The target is a metal-sulfur cluster assembly factor.

Target sequence: MSTLSLPSEAEVREALKTVYDPEIGINIVDLGLIYDVEVQEAGLVDINMTLTTPGCPLSHVIGEQVREALEGMPGITDVKLNLVWTPSWNPTMMSEDAKMELGMDQY

Starting antibody Fv, numbered sequentially along each chain: VH: QVQLQQSAAELARPGASVKMSCKASGYSPTPKYIHWIKQRPGQGLEWIGYIILEYGVTEYNQKFRDKTTLTADKSSSTAYMQLSSLTSEDSAVYYCARRDVVLNLFLYWGQGTLVTVSA VL: QAVVTQESALTTSPGETVTLTCRSSTGAITDLHLPNWVQEKPDHLFTGLIGGHGLRAPGVPARFSGSLIGDKAALTITGAQTEDEAIYFCALRLGQTTVFGGGTKLTVL

All structures and changes in binding described here are computed predictions, not measurements.

## Candidate 1

The mutations are light H53Y and L55I. Light H53 hydrogen-bonds to the target's W89 backbone and lies against W89, N90 and P91, while light L55 touches target P91 and Y107.

The modelled interaction gets weaker, so the starting design remains the running best. The isoleucine keeps the leucine's partners. The tyrosine adds a bond to the target's T52 backbone but leaves P91, and light D31 loses its bond to target S88. The larger ring may fit less well.

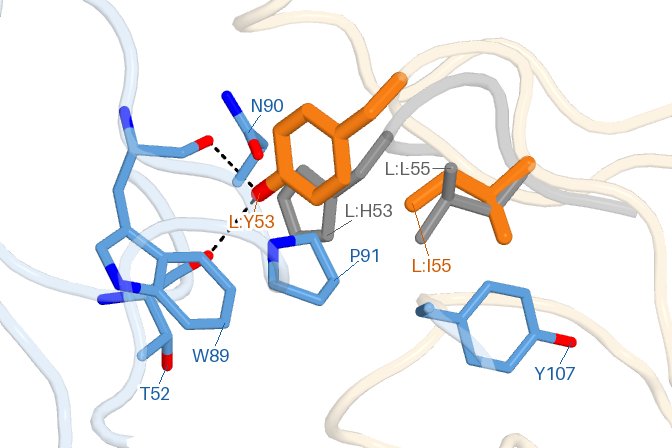
Light H53Y and L55I near target T52, W89, N90, P91 and Y107, with old side chains gray, new ones orange and target residues blue. Only one of the repeated predictions is pictured each time, with dashes for its possible hydrogen bonds; the text follows the consensus of the predictions, so the two can differ.

## Candidate 2

Heavy V57I changes a residue with no steady target contact, and light R93W replaces an arginine that grazes target T53 and P54.

This pair strengthens the modelled interaction and becomes the running best. Light W93 hydrogen-bonds to the target's P54 backbone, light L34 settles against P54, and light H53 gains a bond to the T52 backbone. Heavy I57 makes no steady contact, so a better fit around that target loop is the likelier explanation.

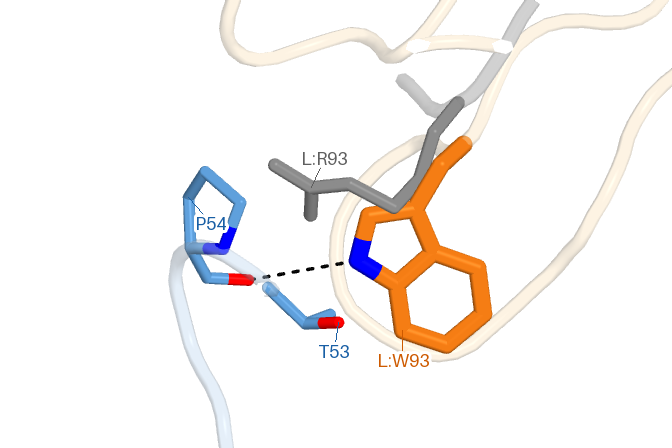
Light R93W beside target T53 and P54.

## Candidate 3

Heavy R99, which forms a salt bridge with target E23, becomes tryptophan (R99W). Heavy N104, hydrogen-bonded to target T53, becomes histidine (N104H).

The modelled interaction is essentially unchanged, and candidate 2 stays the running best. The tryptophan finds no steady partner, while the histidine keeps the T53 bond and reaches target W89. Either the salt bridge contributes little or the new packing offsets its loss.

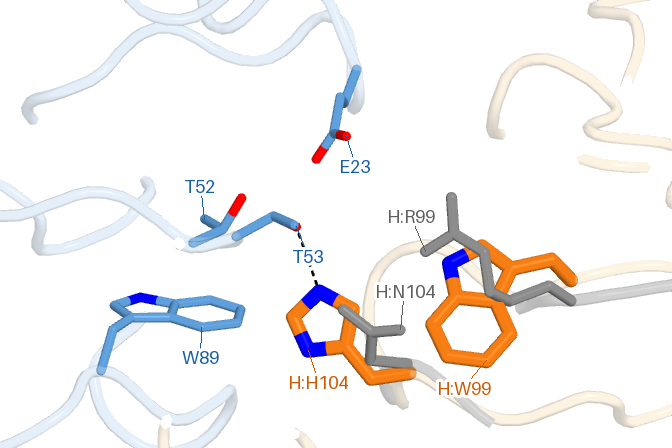
Heavy N104H and R99W with target E23, T52, T53 and W89.

## Candidate 4

Heavy N104H is now combined with heavy V101N and light L55N. Heavy N104 bonds to target T53, heavy V101 rests on E23 and I24, and light L55 covers P91, T92 and Y107.

The result is a weaker modelled interaction. Although the histidine adds target T52 and W89, heavy N101 only brushes the target and light N55 retains just P91. Trading two hydrophobic side chains for polar ones probably costs useful packing.

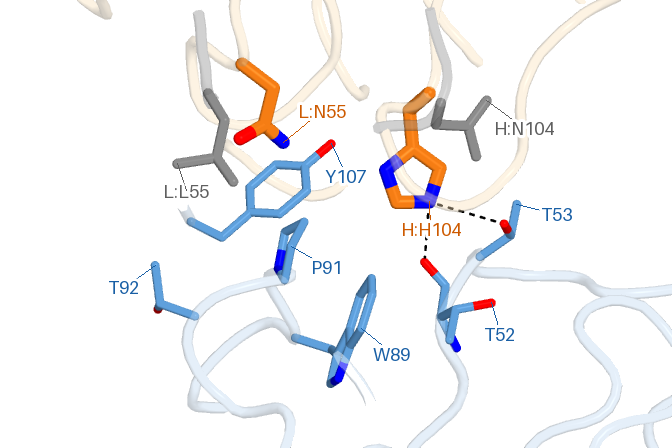
Heavy N104H and light L55N with target T52, T53, W89, P91, T92 and Y107.

## Candidate 5

This candidate carries heavy P29W with light H53K and L55F. Heavy P29 touches target L102, light H53 engages T52 and W89 through P91, and light L55 touches P91, T92 and Y107.

The modelled interaction gets much weaker. The tryptophan keeps target L102 and the phenylalanine adds N90, but the lysine gives up all the histidine's partners for S88. That loss is the likeliest cause, since a flexible lysine cannot mimic a flat hydrogen-bonding ring.

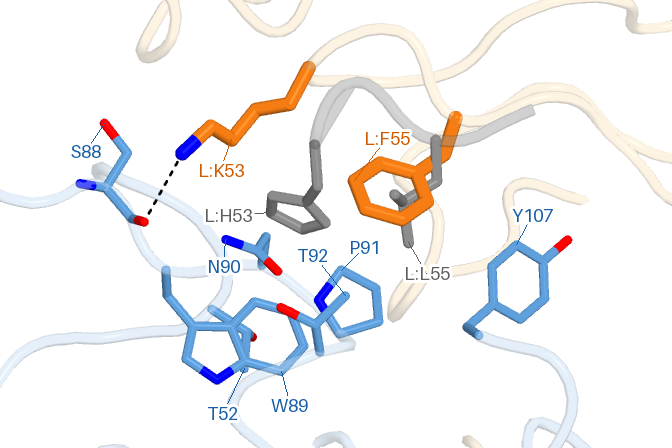
Light H53K and L55F with target T52, S88, W89, N90, P91, T92 and Y107.

## Candidate 6

Heavy T30I and P31E alter residues lying against target I24 and E23, respectively. Light L55W enlarges the side chain over target P91, T92 and Y107.

Together they weaken the modelled interaction. The tryptophan keeps the same partners and heavy E31 gains a backbone bond with target E23. However, heavy I30 moves to target L102, and heavy L103 loses M104 and Y107. Lost packing, and perhaps an acid placed beside target E23, may outweigh the new bond.

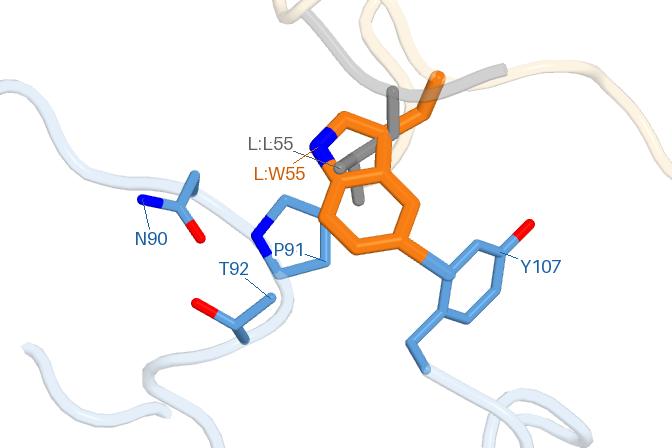
Light L55W with target N90, P91, T92 and Y107.

## Candidate 7

Heavy P31V, at the contact with target E23, is paired with light L55F, at the contact with P91, T92 and Y107.

The modelled interaction gets stronger, making this the running best. Unlike proline, valine has a backbone NH, and it forms a backbone-to-backbone bond with target E23. The phenylalanine adds target N90. Heavy Y33 and Y55 bond to target E23 and the P22 backbone, while heavy R99 loses its salt bridge. Either mutation could account for the gain.

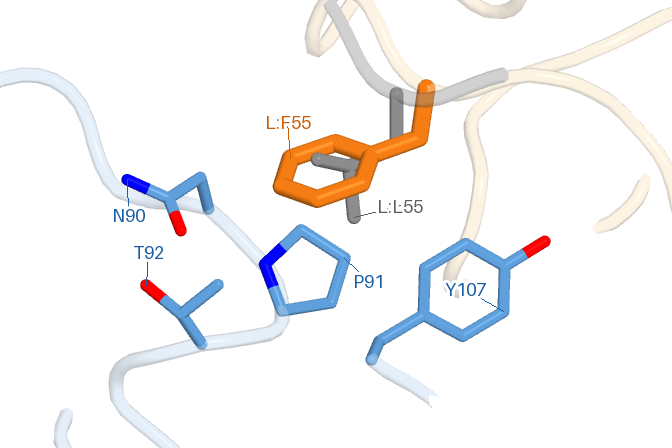
Light L55F with target N90, P91, T92 and Y107.

## Candidate 8

The mutations are heavy L107E with light L34Q and Q96D. Heavy L107 has no steady target contact, light L34 rests on target P54, and light Q96 skims G55.

Again the modelled interaction strengthens, and all three enter the running best. The glutamine keeps target P54, neither acid contacts the target steadily, and heavy N104 and light W93 lose their hydrogen bonds to it. The contacts do not explain the improvement.

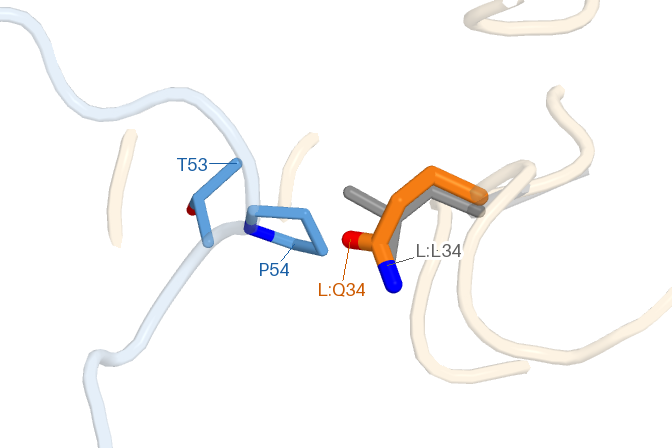
Light L34Q beside target T53 and P54.

## Candidate 9

Heavy N104Q comes with light D31M and L32M. Heavy N104 touches target T53, light D31 hydrogen-bonds to S88, and light L32 sits against P54 and W85.

Little changes in the modelled interaction, so the running best stands. Light M32 preserves the leucine's contacts, as suits a flexible hydrophobic substitute. The other two new residues hardly reach the target, though a new bond from light Q34 to target T53 may compensate.

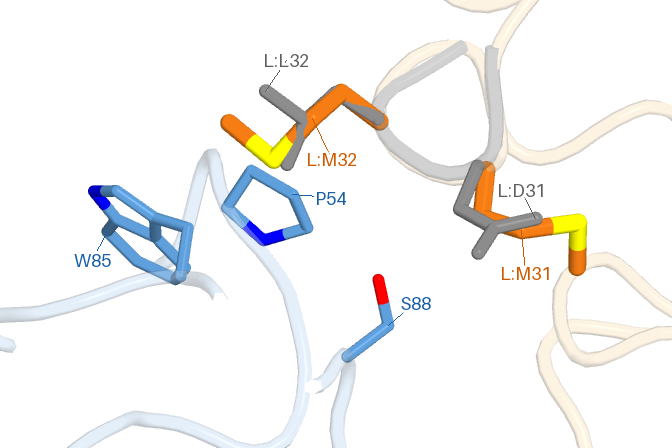
Light L32M and D31M with target P54, W85 and S88.

## Candidate 10

Light L32W replaces the leucine against target P54 and W85, and light A57Y replaces an alanine just within reach of Y107.

A much weaker modelled interaction follows. The tryptophan keeps both partners and the tyrosine has no steady one. Light D31 loses its bond to target S88, and light H53 loses T52 and P91, suggesting that the added bulk displaces neighbouring residues.

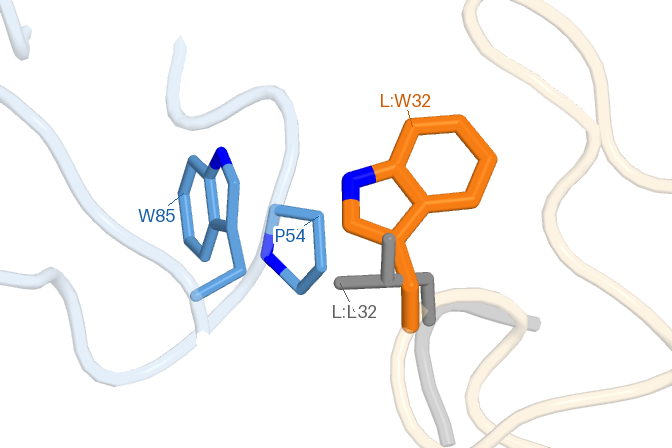
Light L32W against target P54 and W85.

## Candidate 11

Heavy T30L changes the contact with target I24. Heavy Y33S removes a ring that both lies against and hydrogen-bonds to target E23.

The modelled interaction weakens sharply. The serine still bonds to E23 but offers no packing, and the leucine only grazes target L102. The backbone bonds from heavy V31 and Y55 to the target also disappear, so the hold on its P22 to I24 loop seems to loosen.

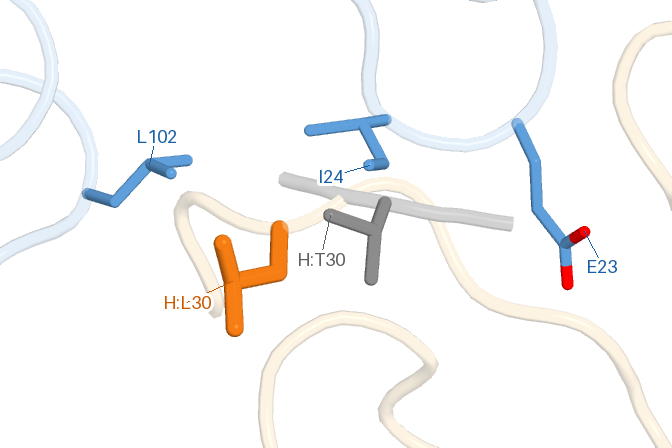
Heavy T30L with target E23, I24 and L102.

## Candidate 12

The mutations are heavy I52V and Y55R. Heavy I52 lightly touches target E23 and P57, while heavy Y55 bonds to the P22 backbone and lies against P22 and L58.

Here the modelled interaction is far weaker. The arginine keeps the bond without the packing, and the valine has no steady contact. The tyrosine's ring probably matters beyond the hydrogen bond it carries.

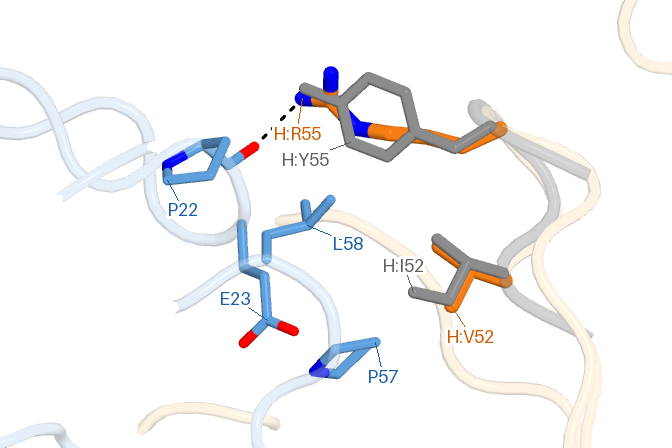
Heavy Y55R and I52V with target P22, E23, P57 and L58.

## Candidate 13

Heavy T30I, at the contact with target I24, is joined by light F55Y, which adds a hydroxyl to the ring covering N90, P91, T92 and Y107.

These small changes leave the modelled interaction much weaker. The isoleucine again swaps target I24 for L102, which heavy P29 no longer touches, and the tyrosine loses N90 and T92. Both sites may have little spare room.

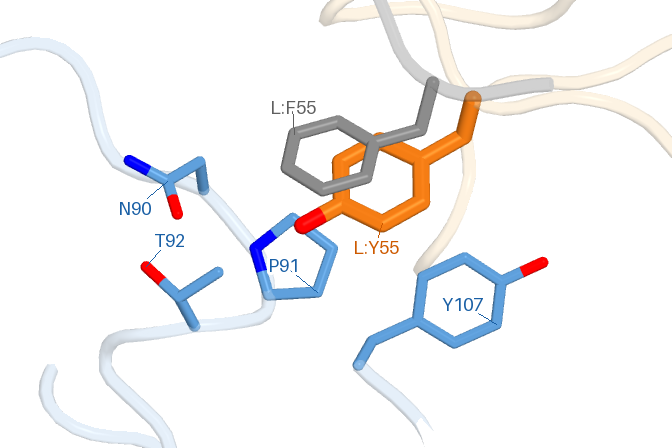
Light F55Y with target N90, P91, T92 and Y107.

## Candidate 14

Heavy Y33T, I52Y and Y55E come together. Heavy Y33 holds target E23, heavy I52 brushes E23 and P57, and heavy Y55 engages P22 and L58.

The modelled interaction loses much of its strength. The new tyrosine reaches target L58, but the threonine scarcely meets E23 and the glutamate has no steady partner. Heavy P29, T30 and V31 lose contacts too. One new ring apparently cannot replace the two removed.

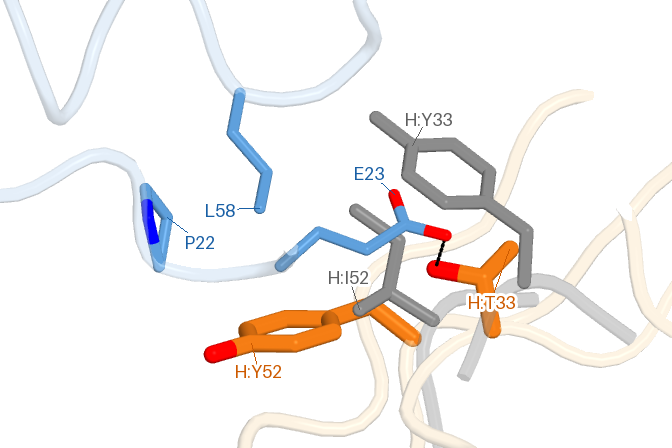
Heavy I52Y and Y33T with target P22, E23 and L58, the old binder overlaid on the new pose.

## Candidate 15

This candidate combines heavy I57L and R99H with light A57I. Heavy I57 by now rests on target P57 and L58, heavy R99 grazes T53, and light A57 grazes Y107.

The modelled interaction gets much weaker. The leucine loses target P57, the other two remain marginal, and light H53 loses its bond to target T52. These modest losses do not clearly explain so large a drop.

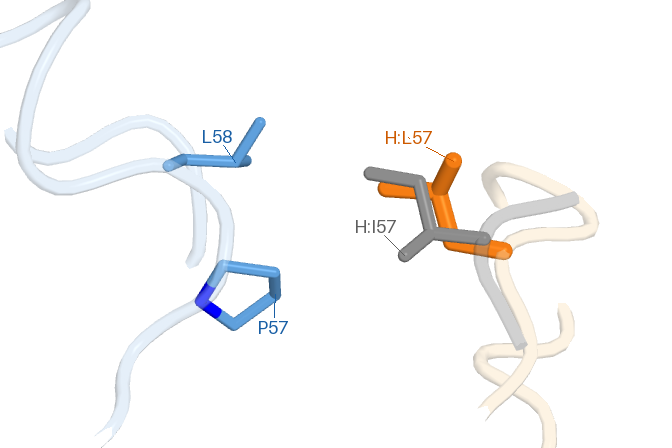
Heavy I57L beside target P57 and L58.

## Candidate 16

The mutations are light L32F and H53W. Light L32 touches target P54 and W85, and light H53 bonds to the T52 and W89 backbones while lying along W89 through P91.

The outcome is a far weaker modelled interaction. The phenylalanine loses target W85, the tryptophan trades the T52 bond for contact with T53, and light Q34 leaves P54. Larger rings probably fit this region poorly.

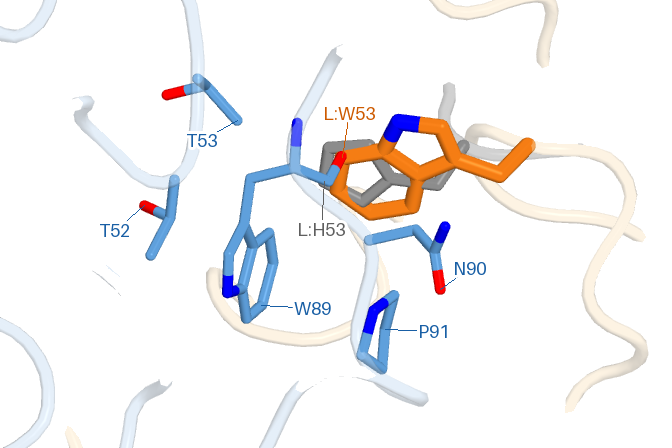
Light H53W with target T52, T53, W89, N90 and P91.

## The resulting design

Candidate 8 is the overall best, with a confidently predicted interface and a much stronger modelled interaction than the start. It carries heavy P31V, V57I and L107E, and light L34Q, L55F, R93W and Q96D.

Final sequence: VH: QVQLQQSAAELARPGASVKMSCKASGYSPTVKYIHWIKQRPGQGLEWIGYIILEYGITEYNQKFRDKTTLTADKSSSTAYMQLSSLTSEDSAVYYCARRDVVLNLFEYWGQGTLVTVSA VL: QAVVTQESALTTSPGETVTLTCRSSTGAITDLHQPNWVQEKPDHLFTGLIGGHGFRAPGVPARFSGSLIGDKAALTITGAQTEDEAIYFCALWLGDTTVFGGGTKLTVL

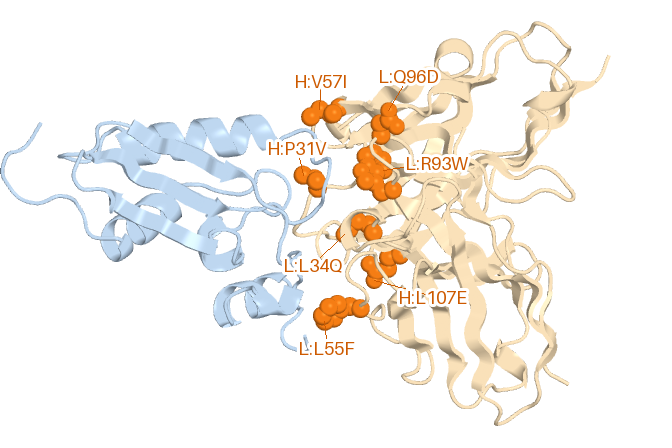
The final complex, with the target pale blue, the binder pale orange and side chains that differ from the start as orange spheres.

## What the predictions favor

Every candidate changes several residues, so preferences at single positions are inferences.

Around target P22 to I24, the predictions favor a small threonine at heavy 30, valine with its free backbone NH at heavy 31, and tyrosines at heavy 33 and 55 that both pack and hydrogen-bond. Heavy I57 covers target P57 and L58, and hydrophobic heavy V101, V102 and L103 span I24, P91, M104 and Y107. The salt bridge from heavy R99 appears dispensable.

Along target W89 to T92, they favor histidine at light 53 and phenylalanine at light 55. Target P54 and W85 suit leucine or methionine at light 32.

Avoid aromatics at light 32, replacing light H53, larger hydrophobic residues at heavy 30 or light 57, and removing the rings at heavy 33 and 55. Each appears only in candidates with weaker predicted binding.